RecX is a bacterial regulatory protein, and the target here is the version from Tannerella, possibly a single domain of it.

Target sequence: MNTTEETEMLHKMAAYCARTERCPSDVRKKLTAMGATSDVEERIVARLTAERFLDEARYCRSFVEDKWRFNRWGRFKIRFELRRRDLPESLIEEALGELIDEEDYRAVLAELLRRKLRAIRATSSTDRAVKLLRYAESKGFERSAVFDCIRAMKDDDIEAPEDID

The starting binder is an 85-residue helical miniprotein: SGELRREYDEAVQALGPGTPAARRIRAEFRAEAPGLNSRELDDLLFALTMQLLFAITDAIAEEEEENDPDLTEHEKEYSRAMRRQ

In silico complex, binder last:
């Protein structure tokens, strides 16, 4: 690949990053589809990072804020999706810790489960607990948090709706 | 499979609070760990019951989801990671 082609790719990627927050994995995928070699990808990602078009920490914070605040994803799903983008574990955990308050997390999970409880069909309280756990896991909440929440809901004597066949 | 779903239903019925099996297991825990109070024993029994039921439902999900044509590989990867947590 010659220098003119690489420069054109760089400019296209800068515009790509300017439209929406991107991570290096996003840029690498686009460049691979355009025929770039790994050496070209590495140089372009380095240039975009130096010019602050890419910033992995900024991306993690933006992703966590968006998925937690507006989509109500639990930490497990957020972590899974950021890991798939090859983002550093330390940046992922920093963003999760900074943007997700533990009391808010437990309160959101409890409200999610209370709402689901009103629509759920179950054969017993035990079956209901399993179904709530599976639902919360589908929203990305880790099993330990969900188990603690369901147990705390029992202790608060939260009445479950009658099962409907 | 239908065998796993039947196994789930049987476990739910057998291990619910106050069932004969649950009371027997609880009594065994009390004998082996006399320092635990009634709430701690109930929590332990609940945790073990959930662990068993999760194992069964994870097996069901693995059978059903791995061959589901409506799930993408991404969705299957997420589900596998969730079961391994």
């Amino acid at each position: 690949m010659n220098t003119t082609e690489e420069t054109e790719m760089l400019h296209k990627m800068a515009a790509y990053c300017a439209r929406t927050e991107r991570c290096p994995s996003d840029v690498r995928k686009k460049l691979t589809a355009m025929g770039a070699t790994s050496d070209v990808e590495e140089r372009i990602v380095a240039r975009l990072t130096a010019e602050r078009f890419l910033d992995e920490a900024r991306y993690c914070r933006s992703f966590v804020e968006d998925k937690w605040r507006f989509n109500r994803w639990g930490r497990f799903k957020i972590r899974f999706e950021l890991r798939r983008r090859d983002l550093p574990e330390s940046l992922i955990e920093e963003a999760l810790g900074e943007l997700i308050d533990e009391e808010d997390y437990r309160a959101v999970l409890a409200e999610l489960l209370r709402r689901k409880l009103r629509a759920i069909r179950a054969t017993s309280s035990t079956d209901r607990a399993v179904k709530l756990l599976r639902y919360a896991e589908s929203k990305g909440f880790e099993r330990s948090a969900v188990f603690d929440c369901i147990r705390a809901m029992k202790d608060d004597d939260i009445e479950a709706p009658e099962d409907i066949d | 499979s239908g065998e796993l779903r039947r196994e789930y239903d049987e476990a739910v019925q057998a291990l619910g609070p106050g069932t004969p099996a649950a009371r027997r297991i609880r009594a065994e825990f009390r004998a082996e760990a006399p320092g635990l109070n009634s709430r701690e024993l109930d929590d332990l029994l609940f945790a073990l019951t959930m662990q068993l039921l999760f194992a069964i439902t994870d097996a069901i999900a693995e059978e059903e989801e791995e061959n589901d044509p409506d799930l993408t590989e991404h969705e299957k990867e997420y589900s596998r990671a969730m079961r391994r947590q």

The site is mostly helical. It presents hydrophobic side chains, including the target's Phe76, Phe80, Val130 and Phe147, among charged ones such as Arg84, Glu137 and Arg143. All structures and outcomes below are a structural model's predictions, plausible but unverified by experiment.

## Design 1: Glu77, Tyr78

We begin with Glu77→Arg and Tyr78→Glu in the binder's fourth helix. Glu77 forms a salt bridge with the target's Arg84. Tyr78 packs against the target's Phe76, Lys77 and Phe80 and hydrogen-bonds to its Glu137 backbone.

Predicted affinity turns out far lower, with no reliable placement of the binder. Charge repulsion and the lost aromatic ring may both contribute. The starting binder remains our working design, the best so far.

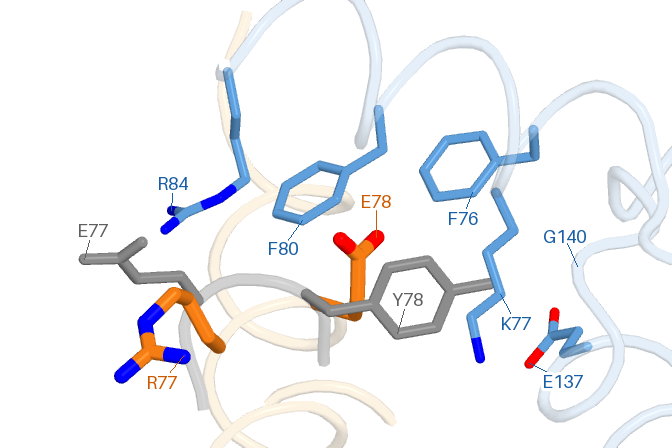
Tyr78→Glu and Glu77→Arg on the earlier pose near target Phe76, Phe80 and Arg84, with old side chains gray, new ones orange and target residues blue. Only one of the repeated predictions is pictured each time, with dashes for its possible hydrogen bonds; the discussion ignores those that don't recur across predictions.

## Design 2: Ala47, Glu77, Ala81

Ala47→Ser and Ala81→Arg accompany Glu77→Arg. Ala47, in helix 3, touches the target's Phe147, and Ala81 its Phe76 and Phe80.

In simulations, this variant binds far less favorably than the working design and finds no definite pose. Arginine may be too bulky for alanine's place between aromatic rings.

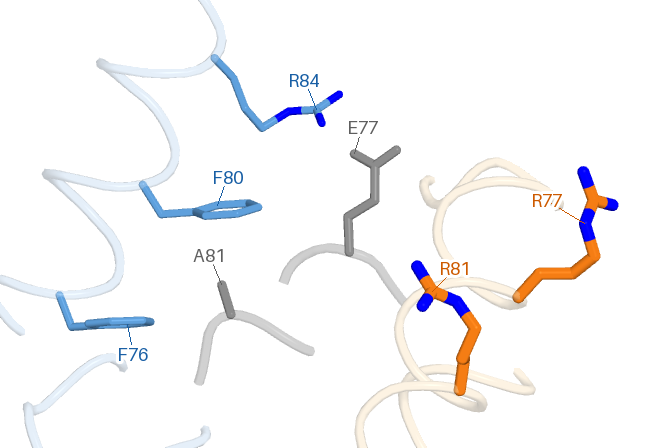
Ala81→Arg and Glu77→Arg on the earlier pose, with target Phe76, Phe80 and Arg84.

## Design 3: Arg39, Tyr78

Arg39→Leu, in helix 3, alters the partner of the target's Asp155, while Tyr78→Asn revisits the aromatic contact.

Binding is expected to decrease sharply, and the pose is uncertain. Leucine cannot form a salt bridge, and asparagine probably covers too little of the target's phenylalanines.

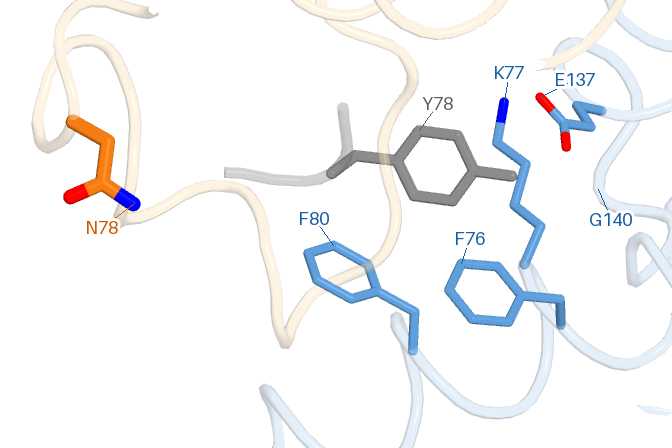
Tyr78→Asn on the earlier pose, with target Phe76, Lys77 and Phe80.

## Design 4: Pro17, Leu53, Tyr78

Here we have Pro17→Met, Leu53→Met and Tyr78→Gln. The loop residue Pro17 grazes the target's Ser125 and Thr126, and Leu53, in helix 3, rests on its Val130.

These replacements are predicted to impair binding severely, and no convincing complex emerges. Losing the tyrosine ring is again a suspect, though never an isolated one.

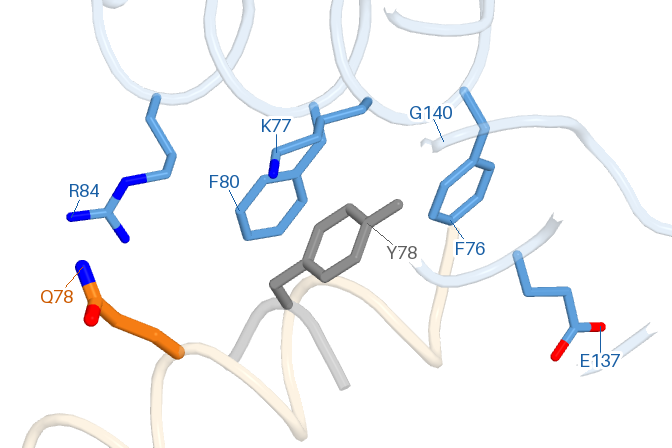
Tyr78→Gln on the earlier pose, with target Phe76, Phe80 and Glu137.

## Design 5: Glu77, Arg83

Glu77→Leu comes with Arg83→Lys, both in helix 4. Arg83 only brushes the target's Arg143.

Computed affinity is much lower, without a dependable pose. Since lysine keeps the charge at a marginal position, the missing salt bridge to the target's Arg84 is the likelier cause.

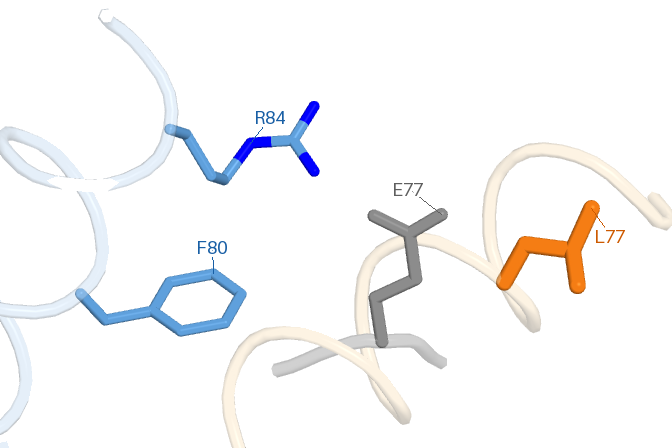
Glu77→Leu on the earlier pose, with target Phe80 and Arg84.

## Design 6: Pro17, Gln85

Pro17→Gln is paired with Gln85→Lys. The binder's terminal Gln85 lies against the target's Phe76, Glu142 and Arg143, hydrogen-bonding to that arginine's backbone.

The simulated variant binds far less favorably and cannot be placed with confidence. Lysine may fail to reproduce the amide's hydrogen bond, although removing proline could also matter.

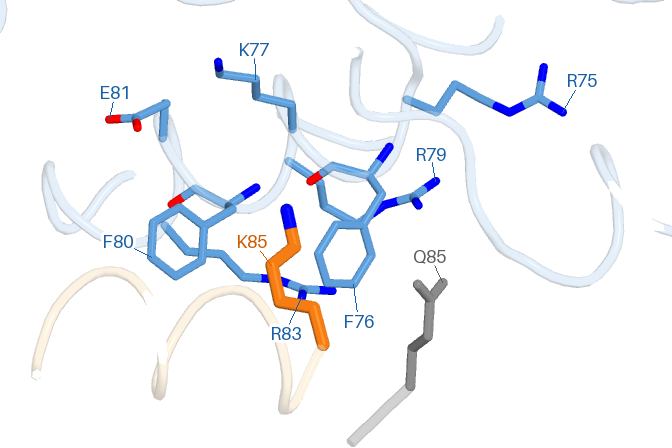
Gln85→Lys on the earlier pose, with target Phe76, Lys77 and Phe80.

## Design 7: Phe46, Met50, Asp58

Helix 3 receives Phe46→Lys, Met50→Glu and Asp58→Glu. Phe46 contacts the target's Ala129, Phe147 and Lys154, and Met50 its Ala129, Val130 and Phe147. Asp58 pairs with the target's Arg143.

Binding is expected to fall steeply. The pose shifts, Lys46 forms a salt bridge with the target's Asp155, and Glu50 sits unfavorably near that same acid. Glu58 keeps its salt bridge but approaches the target's Glu137. The new ion pair apparently cannot repay the lost hydrophobic packing and added repulsion.

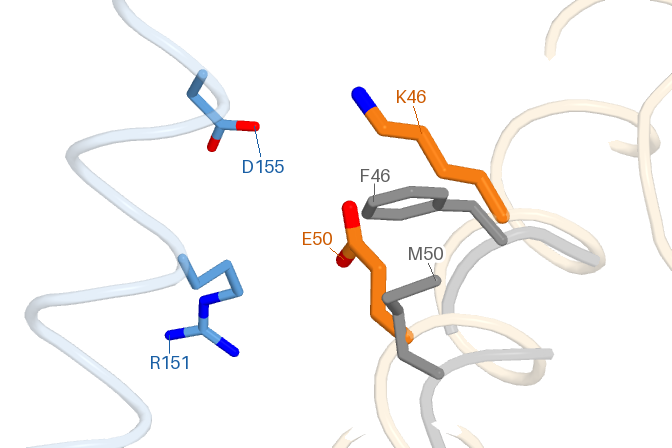
Met50→Glu and Phe46→Lys with target Arg151 and Asp155, the old binder overlaid on the new pose.

## Design 8: Tyr78, Met82, Gln85

Tyr78→Leu, Met82→Ala and Gln85→Met change three residues touching the target's Phe76. Met82 also contacts its Glu137.

Together they greatly weaken predicted binding, leaving the pose unresolved. Hydrophobicity alone seems insufficient, perhaps because packing shrinks and side-chain hydrogen bonding is lost.

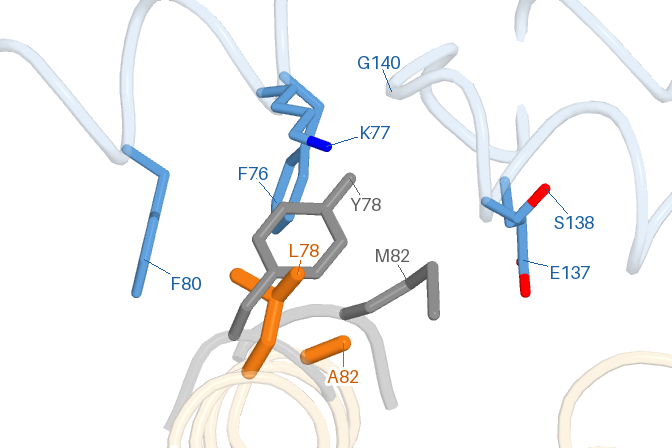
Tyr78→Leu and Met82→Ala on the earlier pose, with target Phe76, Phe80 and Glu137.

## Design 9: Ala47, Glu77

Ala47→Arg, beside the target's Phe147, joins Glu77→Arg, opposite its Arg84.

Modelled affinity turns out far lower, with no trustworthy pose. Both arginines would lie near positive target residues, Arg151 and Arg84 respectively, which suggests repulsion.

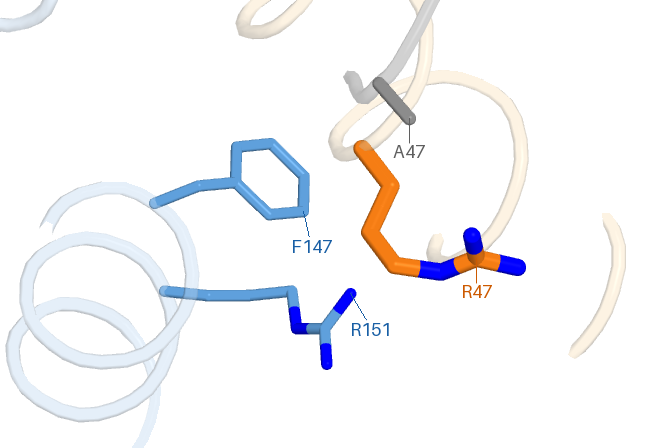
Ala47→Arg on the earlier pose, with target Phe147 and Arg151.

## Design 10: Leu53, Thr57, His74

Next come Leu53→Tyr, Thr57→Gln and His74→Asp. Leu53 meets the target's Val130, while Thr57 lightly touches its Val130 and Arg134. His74, in helix 4, hydrogen-bonds to the target's Glu81 and Arg84.

In simulations, binding is much less favorable and the placement unclear. Aspartate could repel the target's Glu81, or the larger helix 3 residues could crowd the interface.

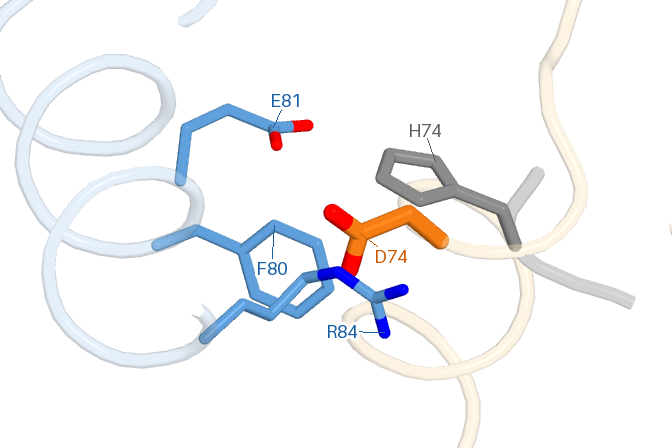
His74→Asp on the earlier pose, with target Phe80, Glu81 and Arg84.

## Design 11: Tyr78, Gln85

Tyr78→Glu and Gln85→Leu replace two residues that hydrogen-bond to the target's backbone.

Binding is expected to drop substantially, and no pose is well supported. Glu77 is intact this time, so its salt bridge seems unable to hold helix 4 alone.

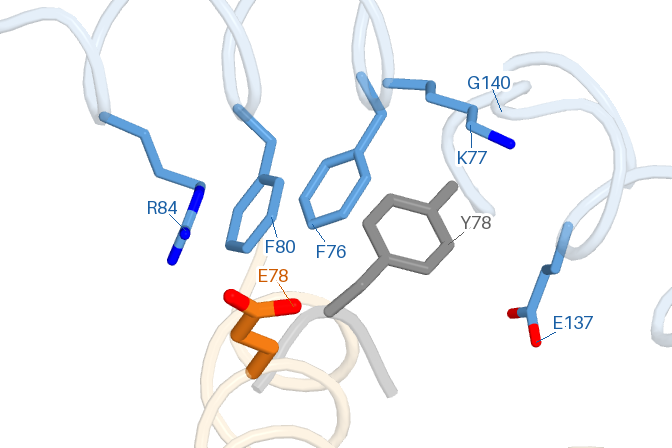
Tyr78→Glu on the earlier pose, with target Phe76, Phe80 and Glu137.

## Design 12: Glu3, Tyr8, Glu66

Now consider Glu3→Arg, Tyr8→Phe and Glu66→Ala. Tyr8, in helix 1, hydrogen-bonds to the target's Asp127 and packs there and on Val130. Neither glutamate has a steady target contact.

These replacements are predicted to improve binding, and this becomes the working design. The pose shifts: Phe8 just grazes the target's Thr126, while the binder's Asp9, Val12 and Gln13 engage the target's Ser125 or Thr126. Arg3 and Ala66 remain unengaged, and the binder's Arg39 loses its salt bridge. Removing the hydroxyl may let helix 1 resettle, but no single replacement can be credited.

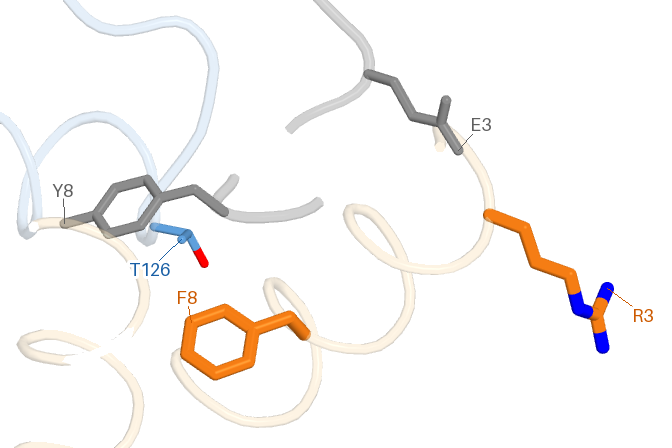
Tyr8→Phe and Glu3→Arg with target Thr126, the old binder overlaid on the new pose.

## Design 13: Phe8, Glu64

Phe8→Asn alters that light contact, and Glu64→Tyr, in helix 3, alters a salt bridge with the target's Arg134.

Predicted affinity is essentially unchanged, so we keep the working design. Asn8 makes no steady contact, and the binder's Asp9 loses its hydrogen bond. Tyr64 lies against the target's Arg134, perhaps substituting packing for charge pairing.

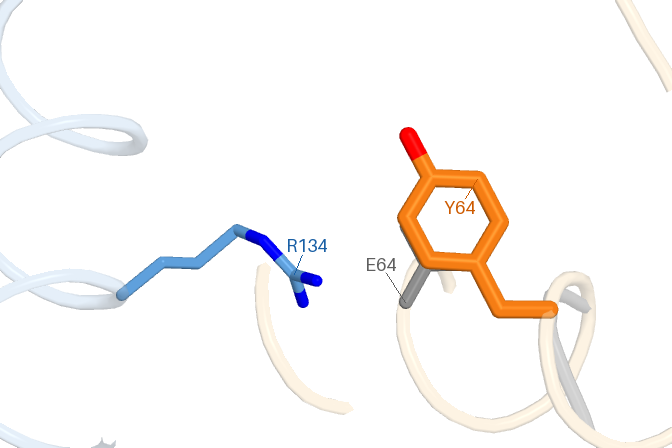
Glu64→Tyr with target Arg134.

## Design 14: Phe46, Glu77

The replacements are Phe46→Tyr and Glu77→Asp. Phe46 now packs against the target's Phe147, Ile150, Arg151 and Lys154, while Glu77 meets its Phe80 and Arg84.

The simulated variant binds about as favorably as the working design, which stays. Tyr46 retains most of the packing and hydrogen-bonds to the target's backbone at Phe147 and Arg151. Asp77 keeps the salt bridge. Preserving ring and charge appears sufficient.

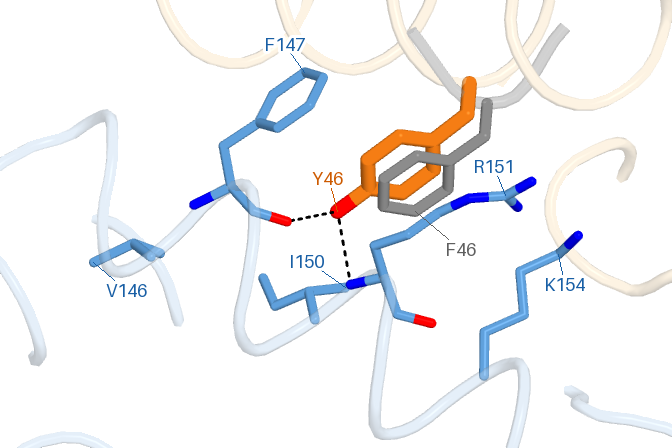
Phe46→Tyr with target Phe147, Ile150, Arg151 and Lys154.

## Design 15: Phe46, Asp58, Ala61

Helix 3 takes Phe46→Val, Asp58→Gly and Ala61→Glu. Asp58 pairs with the target's Arg143, and Ala61 skims its Arg134.

Binding is expected to decrease. Val46 reaches only the target's Lys154, Gly58 forfeits the salt bridge, and Glu61 approaches the target's like-charged Glu137. Any of these could contribute.

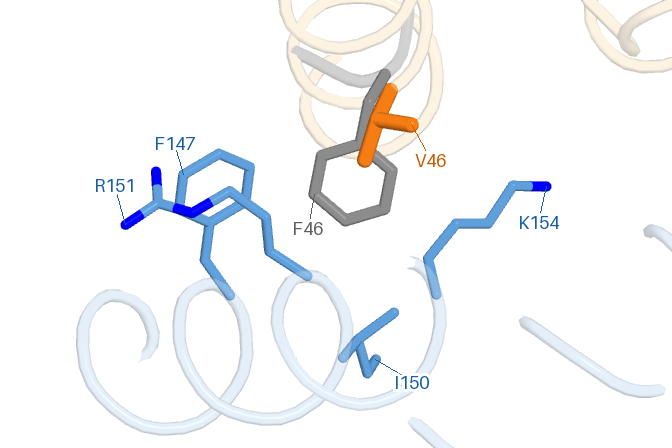
Phe46→Val with target Phe147, Ile150, Arg151 and Lys154.

## Design 16: Arg26, Asn67

Arg26→Met, in helix 2, and Asn67→Gln, in helix 3, change residues without steady target contacts.

The pair is predicted to improve binding greatly, and the working design adopts both. Neither new residue engages the target. Instead, the binder's Glu7 pairs with the target's Lys154, and the binder's Glu10 hydrogen-bonds to the target's Ser124 and Ser125 backbone, superseding the contacts gained in design 12. The effect seems indirect, and the contacts do not reveal its cause.

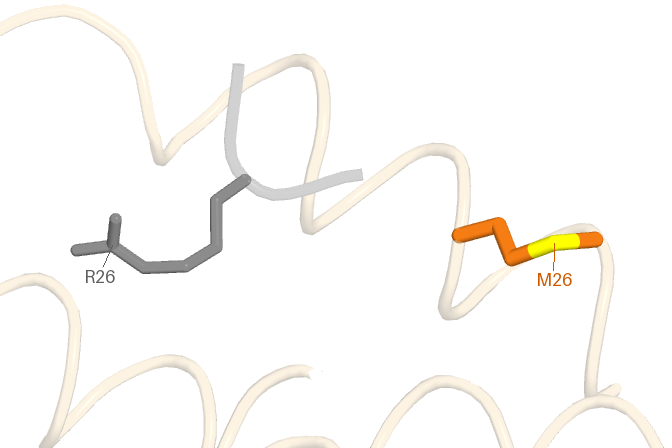
Arg26→Met, the old binder overlaid on the new pose, with no target residue close enough to draw.

## Design 17: Phe46, Ala47, Phe54

Phe46→Val comes with Ala47→Tyr and Phe54→Gln. The first two positions touch the target's Phe147, and Phe54 covers its Leu133 and Arg143.

Computed affinity turns out lower, so the working design stands. Neither Val46 nor Tyr47 contacts the target's Phe147, and Gln54 loses the target's Leu133. Reduced hydrophobic packing is the likely reason.

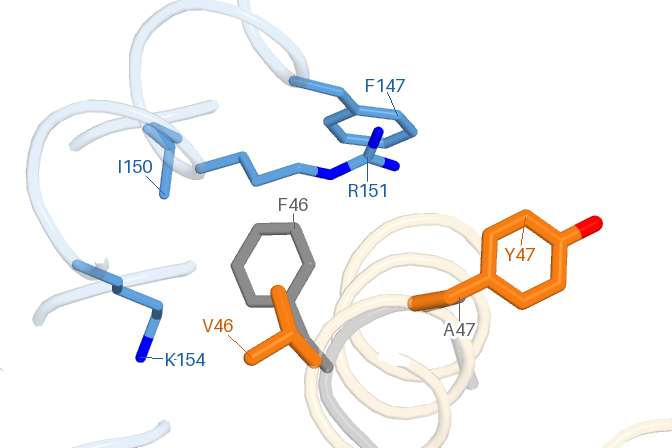
Phe46→Val and Ala47→Tyr with target Phe147, Ile150, Arg151 and Lys154.

## What the target asks of a binder

Design 16 is the best overall, predicted to bind far better than the start through a confidently modelled interface. It carries Glu3→Arg, Tyr8→Phe, Arg26→Met, Glu66→Ala and Asn67→Gln.

Final sequence: SGRLRREFDEAVQALGPGTPAARRIMAEFRAEAPGLNSRELDDLLFALTMQLLFAITDAIAEEEEAQDPDLTEHEKEYSRAMRRQ

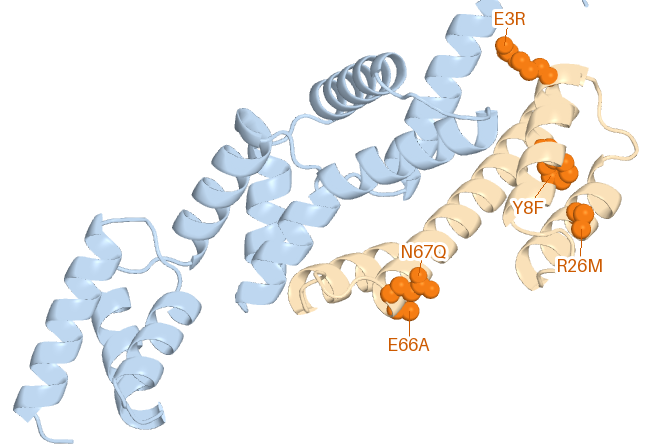
The final complex, with the target pale blue, the binder pale orange and side chains changed from the start as orange spheres.

Because replacements come in groups, single-position lessons remain inferences. On binder helix 3, the predictions favor an aromatic residue at 46, small Ala47 and hydrophobic Met50 around the target's Phe147, with Phe54 over its Leu133 and an acid at 58 facing its Arg143. Position 64 accepts glutamate or tyrosine.

At the binder's C-terminal end, they favor His74, an acid at 77 for the target's Arg84, and Tyr78, Ala81, Met82 and Gln85 around its Phe76 and Phe80. On helix 1, Glu7 and Glu10 supply polar contacts in the best model.

The predictions argue against removing the rings at binder positions 46 and 78, losing the acid at 77, enlarging the alanines at 47 and 81, or adding acids near the target's Glu137 and Asp155.